Antibody Fv variants against a MarR family regulator

The target was a MarR family transcriptional regulator from Rhodococcus.

Target sequence: MTDSEAAHVWREMRALMLEKHDTRRAVAEATGMSFLRAKLLTKLLAADRTVTELADILASDAPYVSLNIRELEKRELVIRTEDPDDRRRRIIGLTDAGRRLAEKARAIADAPPPDFTTVSAHDLAQLRRILQLP

Starting Fv, with heavy (HC) and light (LC) chains each numbered sequentially: VH: QVQLVQSGAEVKKPGASVKVSCKASGYTFTDFDMHWVRQAPGQGLEWMGRINKKDGSTKYAPRLQDRVTMTRDTSTSTVYMELSSLRSEDTAVYYCARDHSYSLDYWGQGTTVTVSS VL: DVVMTQSPLSLPVTLGQPASISCKSSQSLVDSDGENSLNWFQQRPGQSPRRLIYEASERTSGVPDRFSGSGSGTDFTLKISRVEAEDVGVYYCMQGFEFPWTFGQGTRLEIK

In silico complex, binder last:
Amino acid sequence: MTDSEAAHVWREMRALMLEKHDTRRAVAEATGMSFLRAKLLTKLLAADRTVTELADILASDAPYVSLNIRELEKRELVIRTEDPDDRRRRIIGLTDAGRRLAEKARAIADAPPPDFTTVSAHDLAQLRRILQLP
Amino acid sequence: QVQLVQSGAEVKKPGASVKVSCKASGYTFTDFDMHWVRQAPGQGLEWMGRINKKDGSTKYAPRLQDRVTMTRDTSTSTVYMELSSLRSEDTAVYYCARDHSYSLDYWGQGTTVTVSS
Amino acid sequence: DVVMTQSPLSLPVTLGQPASISCKSSQSLVDSDGENSLNWFQQRPGQSPRRLIYEASERTSGVPDRFSGSGSGTDFTLKISRVEAEDVGVYYCMQGFEFPWTFGQGTRLEIK
């Protein structure tokens, strides 16, 4: 086995995700916002979260996340959810409009490239096993 | 297009109760908390309490906690504020206001409540 | 409770001149996320209050850019760069940091 085969496959996987089928640009265009803002919305689909939790999930700093949450608030895409037991805690949740836009962003991000959709169920199962995907 | 439309003026005697309504339109009612604020004649603004968008739970100003009740009807997008055991110092204009960003971005037109013997 | 103190309480201003209103809180309004829960409202004669500024410095949509808010922690300022006739009214600061939410006493702005 040669290093060139593994390196080639790795290089082509990077090209597929980052050049040939870069969903990040498509998400930004479809939502009319930066990819980071759209990603913040998608992380709120599963649960309401604090700015600190969002910063941790996104590997970003809290001040930067806070500025982006403020912009989403201005668009009425997110709102604060109060914690009744902690009056200083800001918990961020989606509005109806925010949820619809987050679902749109997630649908674009989860859409595979056309070639991927023709892969057999057997080959997809092998790919999951090889890459140790959940 | 956000509108908060309140019920009309009330005249009450001391010891009575008053119930003011606030009907919301132009947005998804259950996305935002609603607050009540009152203003006595020639005086400043006093926060009375808040009803939570999700479950309808309430927080009241401690001065009013024993006498105020806030409720809502999500099917009609309406919030209510009831103040009991009325006194002359409860004479005021009562406002509902929508919570946005720990702030009050839209206000109702106000409801004048007059308490007199 | 957080006490909000405004100054001045009465503010006569000549048309076209700047105006400045101070609001001080009895404790810091900076939350765990670094935001200041300080608001400014305008109440014109006979009208409901209208929000001008939230989060200390964010202008509400439709509010003219001659209105600006600044400050952090306990000291906040509302500025009007050039007062116009429609600016007559009472201005209130409010903290949204903790319940009960509390207002300043109000500042009455009048044209000389």

All structures and binding effects described here are model predictions rather than experimental findings.

In the first trial, LC Phe97Ile was predicted to benefit binding. Both side chains at this CDR-L3 position lay against target Arg88, but with isoleucine, CDR-L1 gained hydrogen bonds from LC Gln27 and the LC Ser28 backbone to that arginine, and from LC Ser32 to the backbone of target Arg90. Removing the bulky ring may have let the neighboring loop settle closer. This variant became the parent, the design on which further mutations were made.

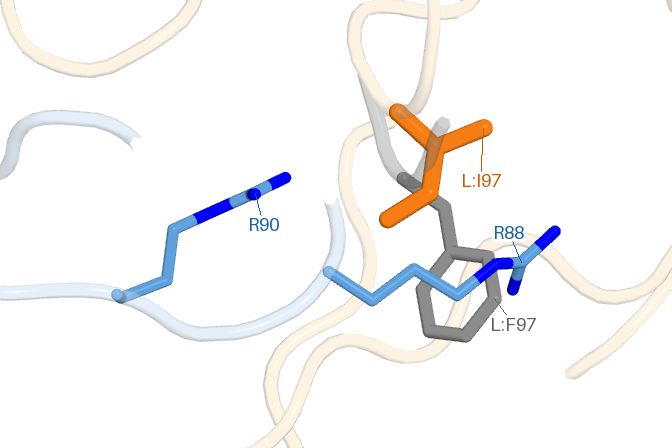
LC Phe97Ile with target Arg88 and Arg90, showing the old side chain in gray, the new one in orange and target residues in blue. Here and below, any dashes link polar atoms that lie close in one sampled model; the text follows the consensus of the predictions, so the two can differ.

The next trial evaluated LC Ser32Asp in CDR-L1, and the variant was expected to bind about as tightly as the parent. Aspartate kept the main-chain pairing with target Arg88, but lost serine's other hydrogen bonds and sat near the like charge of target Asp86. Added packing, including LC Glu98 against target Arg87, may have compensated. Serine was retained.

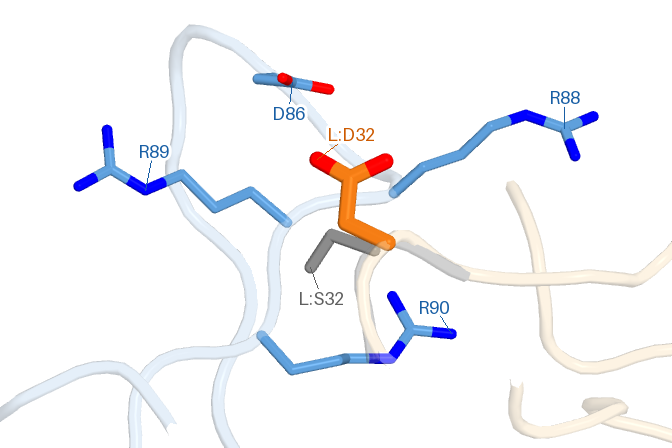
LC Ser32Asp with target Asp86, Arg88, Arg89 and Arg90.

When it came to HC Lys53Arg/LC Glu35Leu, predicted binding improved. In CDR-H2, arginine only grazed target Ile79 and Thr81, as lysine had, and also brushed target Leu94. In CDR-L1, leucine gave up a hydrogen bond to target Ser66 and a salt bridge to target Arg70, resting against that arginine instead. Exposed salt bridges often barely repay the cost of shedding water, so packing may have served better, although neither mutation was tested alone. Both were carried forward.

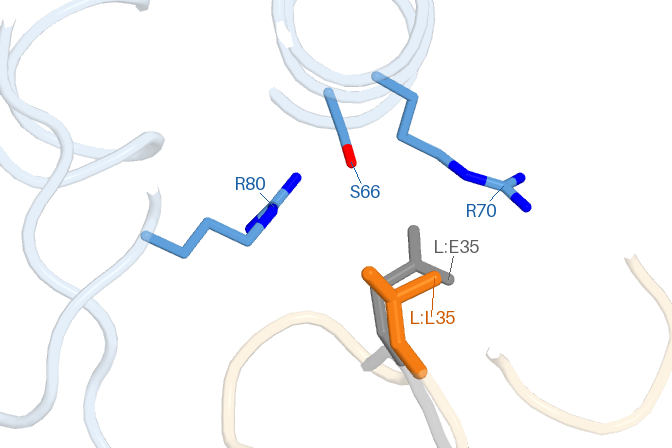
LC Glu35Leu with target Ser66, Arg70 and Arg80.

Per the model, binding after HC Tyr102Glu moved upward relative to the parent. This CDR-H3 tyrosine had lain across target Arg80, Thr81, Glu82 and Arg90, hydrogen bonding to the target backbone. Glutamate formed salt bridges with both arginines. Target Arg90 also changed partners, losing LC Asp31 and LC Ser37 and gaining the LC Ile97 backbone. Either charge pairing or relief from a large ring could have accounted for the gain. The mutation joined the parent.

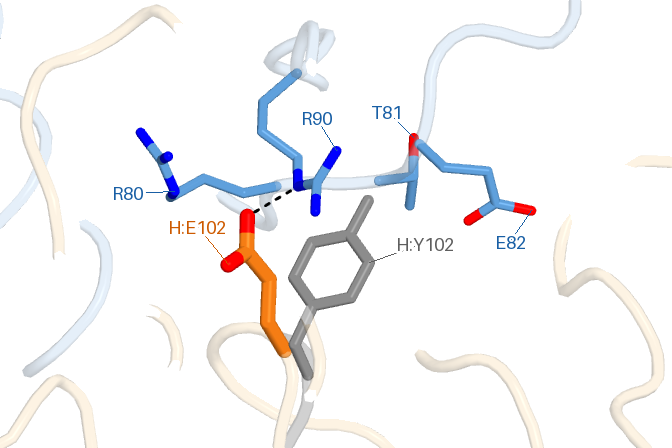
HC Tyr102Glu with target Arg80, Thr81, Glu82 and Arg90.

For LC Ser57His, computed binding showed no clear shift in either direction. The CDR-L2 serine had only skimmed target Arg70, and histidine found no lasting contact, suggesting that this position contributed little. The parent was unchanged.

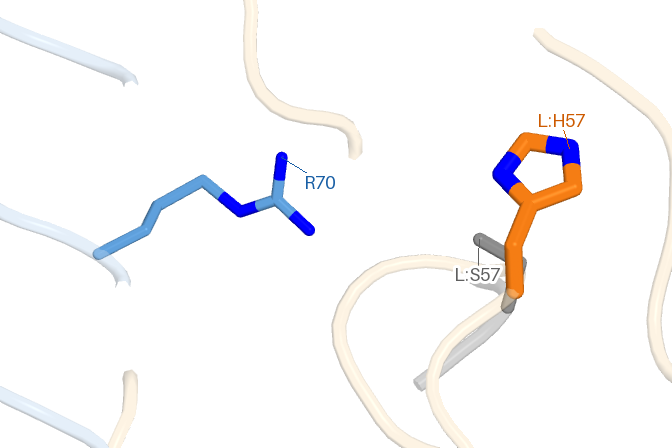
LC Ser57His with target Arg70.

As far as predicted binding went, LC Ile97Thr was neutral. Threonine kept the backbone hydrogen bond to target Arg90, while target Arg88 lost both its packing at this position and its bond to LC Gln27. The earlier gain therefore probably owed more to removing phenylalanine than to anything particular to isoleucine, which nevertheless stayed.

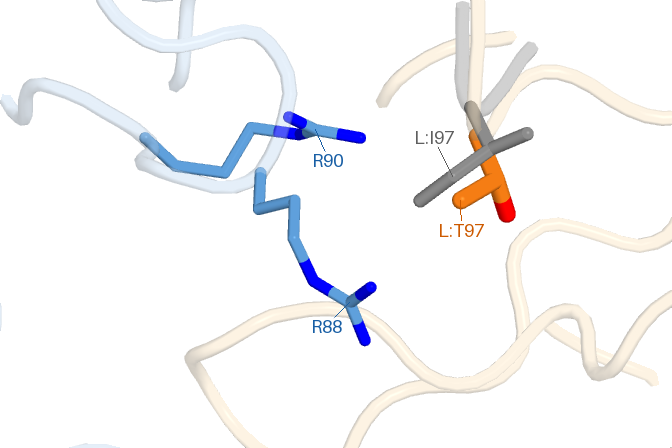
LC Ile97Thr with target Arg88 and Arg90.

Under evaluation next was HC Thr28Val/HC Arg53His, which gave a binder modelled to be about as tight as the parent. Valine in CDR-H1 met target Asp96 as the similarly shaped threonine had, and histidine took over arginine's contact with target Ile79. With the contacts preserved and no evident advantage, neither was adopted.

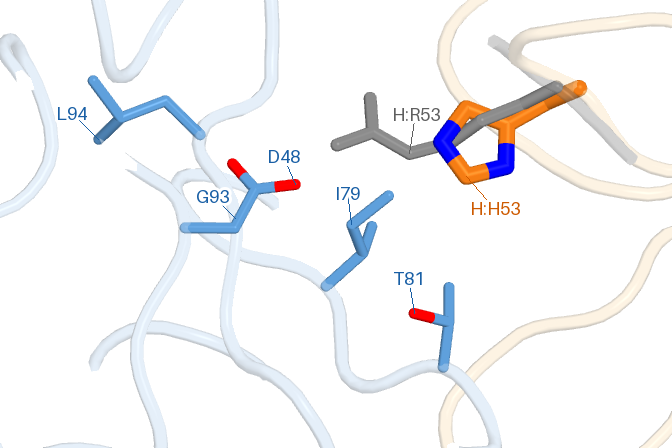
HC Arg53His with target Asp48, Ile79, Thr81, Gly93 and Leu94.

With HC Arg53Glu/LC Ser28Tyr, predicted binding got worse. The CDR-L1 tyrosine preserved a backbone hydrogen bond to target Arg88. Glutamate, however, lost touch with target Ile79, and neighboring HC Lys54 lost its salt bridge to target Asp48. A negative charge near that aspartate was the likelier cause, though the two mutations were not separated. Both were discarded.

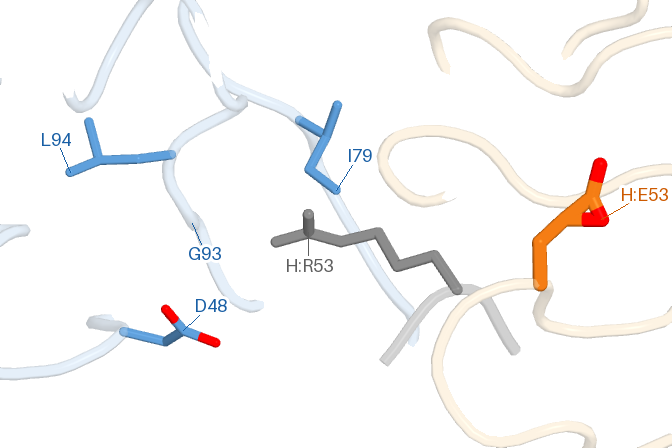
HC Arg53Glu with target Asp48, Ile79, Gly93 and Leu94.

According to the model, binding after HC Thr28Tyr moved neither up nor down appreciably. The large ring leaned on target Asp96 just as threonine and valine had, and found no additional partner, so the site appeared indifferent to size. Threonine remained.

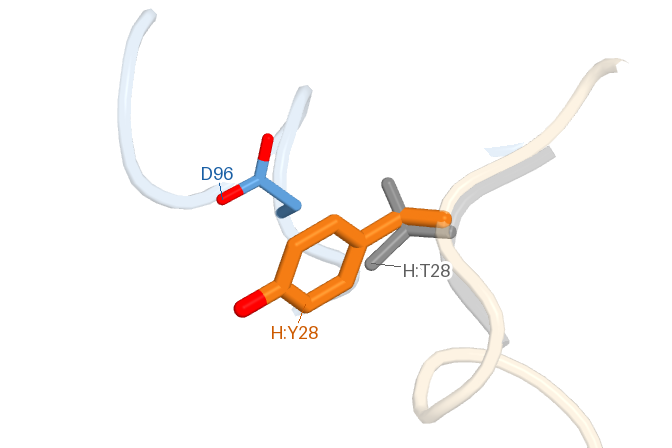
HC Thr28Tyr with target Asp96.

For LC Glu58Asp/LC Ile97Leu, the predicted trend in binding was flat. The shorter acid in CDR-L2 still formed salt bridges with target Arg70 and Lys74, though it no longer lay along the arginine. Leucine reproduced isoleucine's contacts with target Arg88 and Arg90. These conservative exchanges were not carried forward.

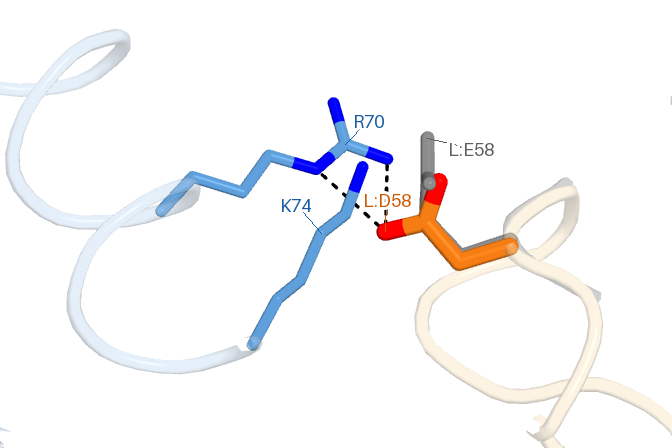
LC Glu58Asp with target Arg70 and Lys74.

In terms of computed binding, LC Gly96Pro was neutral. The CDR-L3 glycine had scarcely reached target Arg90, whereas the proline backbone accepted a hydrogen bond from it. HC His100 also settled against target Edge residue Glu73, and HC Ser101 gained packing and a hydrogen bond at target Arg80. The contacts did not explain why no benefit followed, and the parent stood.

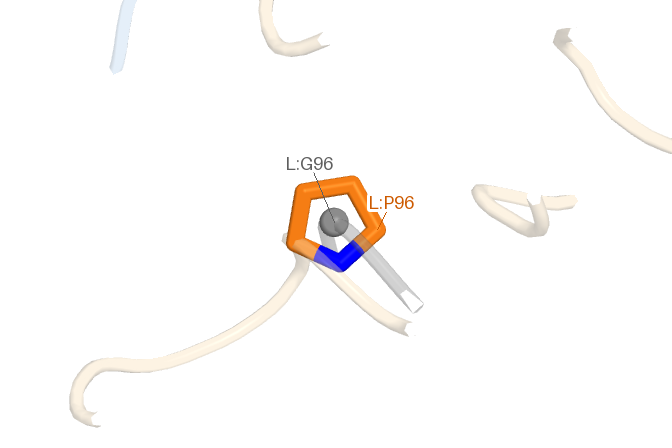
LC Gly96Pro, with no target residue near enough to be drawn.

The trial of HC Phe32Val yielded a binder predicted to be looser than the parent. The CDR-H1 ring had spanned target Glu76 and Ile79, while valine made only a glancing contact with the latter. HC His100 also lost its hydrogen bond to the backbone of target Glu73. The ring probably both covered a nonpolar patch and helped position CDR-H3. Phenylalanine was kept.

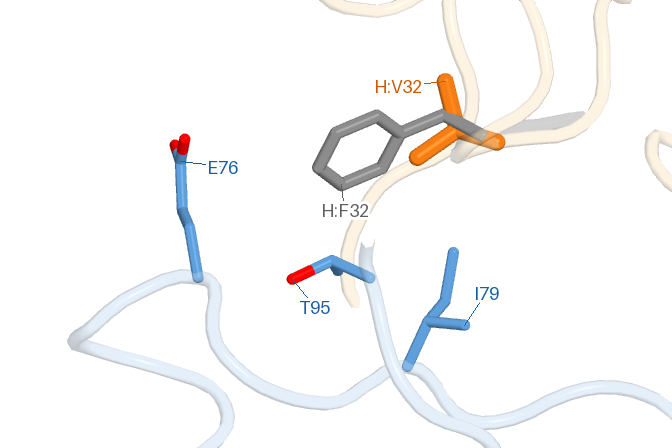
HC Phe32Val with target Glu76, Ile79 and Thr95.

When it came to HC Glu102Ile/LC Gly96Gln, modelled binding got better. Isoleucine replaced glutamate's salt bridges with packing across target Arg80, Thr81, Glu82 and Arg90, while glutamine remained at the fringe of target Arg90. HC His100 and HC Ser101 gained the same contacts as with LC Gly96Pro. Lost were the links from HC Ser101 to target Glu73, LC Ser32 to target Arg89, and LC Glu58 to target Lys74. A compact hydrophobe may have suited the aliphatic stems of these charged target residues better than a ring or an acid, but its share of the gain was not isolated. Both mutations entered the parent.

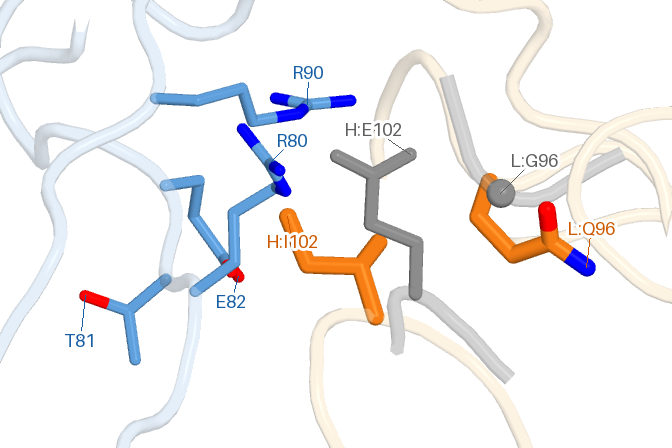
HC Glu102Ile/LC Gly96Gln with target Arg80, Thr81, Glu82 and Arg90.

Per the model, binding after HC His100Ala/LC Glu58Lys stayed about level with the parent. Alanine gave up histidine's hold on target Glu73, and lysine faced target Arg70 with a like charge instead of a salt bridge. Target Glu76 lost its contacts with HC Phe32 and HC Arg98. New hydrogen bonds from HC Arg53 to the target Leu94 backbone and from HC Ser101 to target Glu73 may have offset these losses. The pair was not adopted.

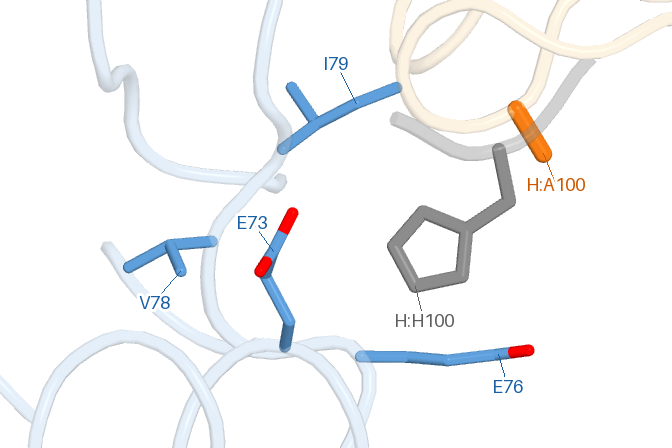
HC His100Ala with target Glu73, Glu76, Val78 and Ile79.

For HC Ile102Val/LC Ile97Glu, the predicted direction of binding was downward. Valine, one carbon smaller, still met target Thr81 and Arg90 but no longer reached target Arg80 or Glu82. Glutamate formed salt bridges with target Arg88 and Arg90, while the LC Ser28 backbone lost its bond to the former. Reduced packing, the cost of desolvating an acid, or both may have outweighed the new ion pairs. Both isoleucines were retained.

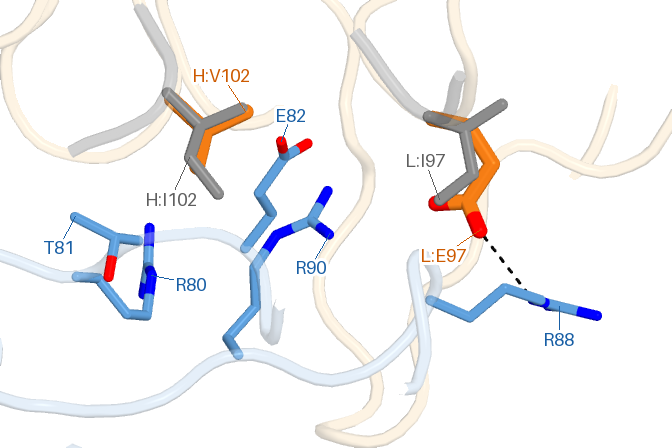
HC Ile102Val/LC Ile97Glu with target Arg80, Thr81, Glu82, Arg88 and Arg90.

The best design overall differed from the start by HC Lys53Arg/HC Tyr102Ile/LC Glu35Leu/LC Gly96Gln/LC Phe97Ile. It was predicted to bind far better than the starting Fv, and its interface was modelled with confidence.

Final sequence: VH: QVQLVQSGAEVKKPGASVKVSCKASGYTFTDFDMHWVRQAPGQGLEWMGRINRKDGSTKYAPRLQDRVTMTRDTSTSTVYMELSSLRSEDTAVYYCARDHSISLDYWGQGTTVTVSS VL: DVVMTQSPLSLPVTLGQPASISCKSSQSLVDSDGLNSLNWFQQRPGQSPRRLIYEASERTSGVPDRFSGSGSGTDFTLKISRVEAEDVGVYYCMQQIEFPWTFGQGTRLEIK

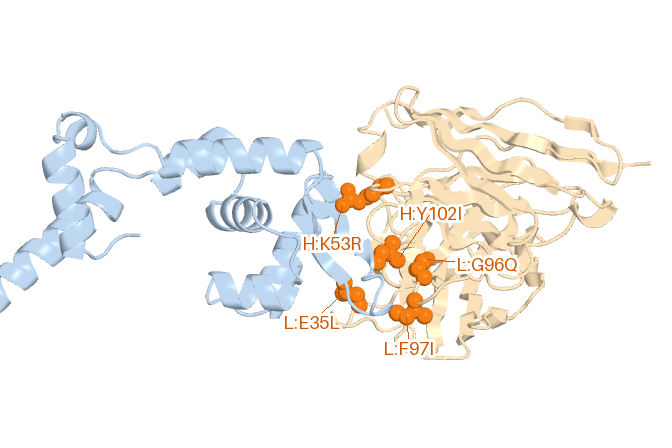
The whole final complex, with the target in pale blue, the binder in pale orange and side chains that differ from the start as orange spheres.

Taken together, the predictions favored close, moderately sized nonpolar packing against this highly charged target. The best design placed isoleucine at HC position 102, across target Arg80 to Glu82 and Arg90, and leucine at LC position 35, though each arrived with a second mutation. Single mutations supported an aromatic ring at HC position 32, over target Glu76 and Ile79, and an uncharged side chain smaller than phenylalanine at LC position 97, beside target Arg88. Around these sites, the favored design kept CDR-L1 hydrogen bonded to target Arg88 and Arg90, and HC Lys54 paired with target Asp48.

HC position 28 and LC positions 32, 57 and 58 tolerated the replacements tried. The predictions disfavored shrinking HC Phe32 and, on the evidence of paired mutations only, shortening HC Ile102 or placing an acid at HC position 53 or LC position 97. Adding salt bridges to the target's arginines was not a reliable route to better predicted binding.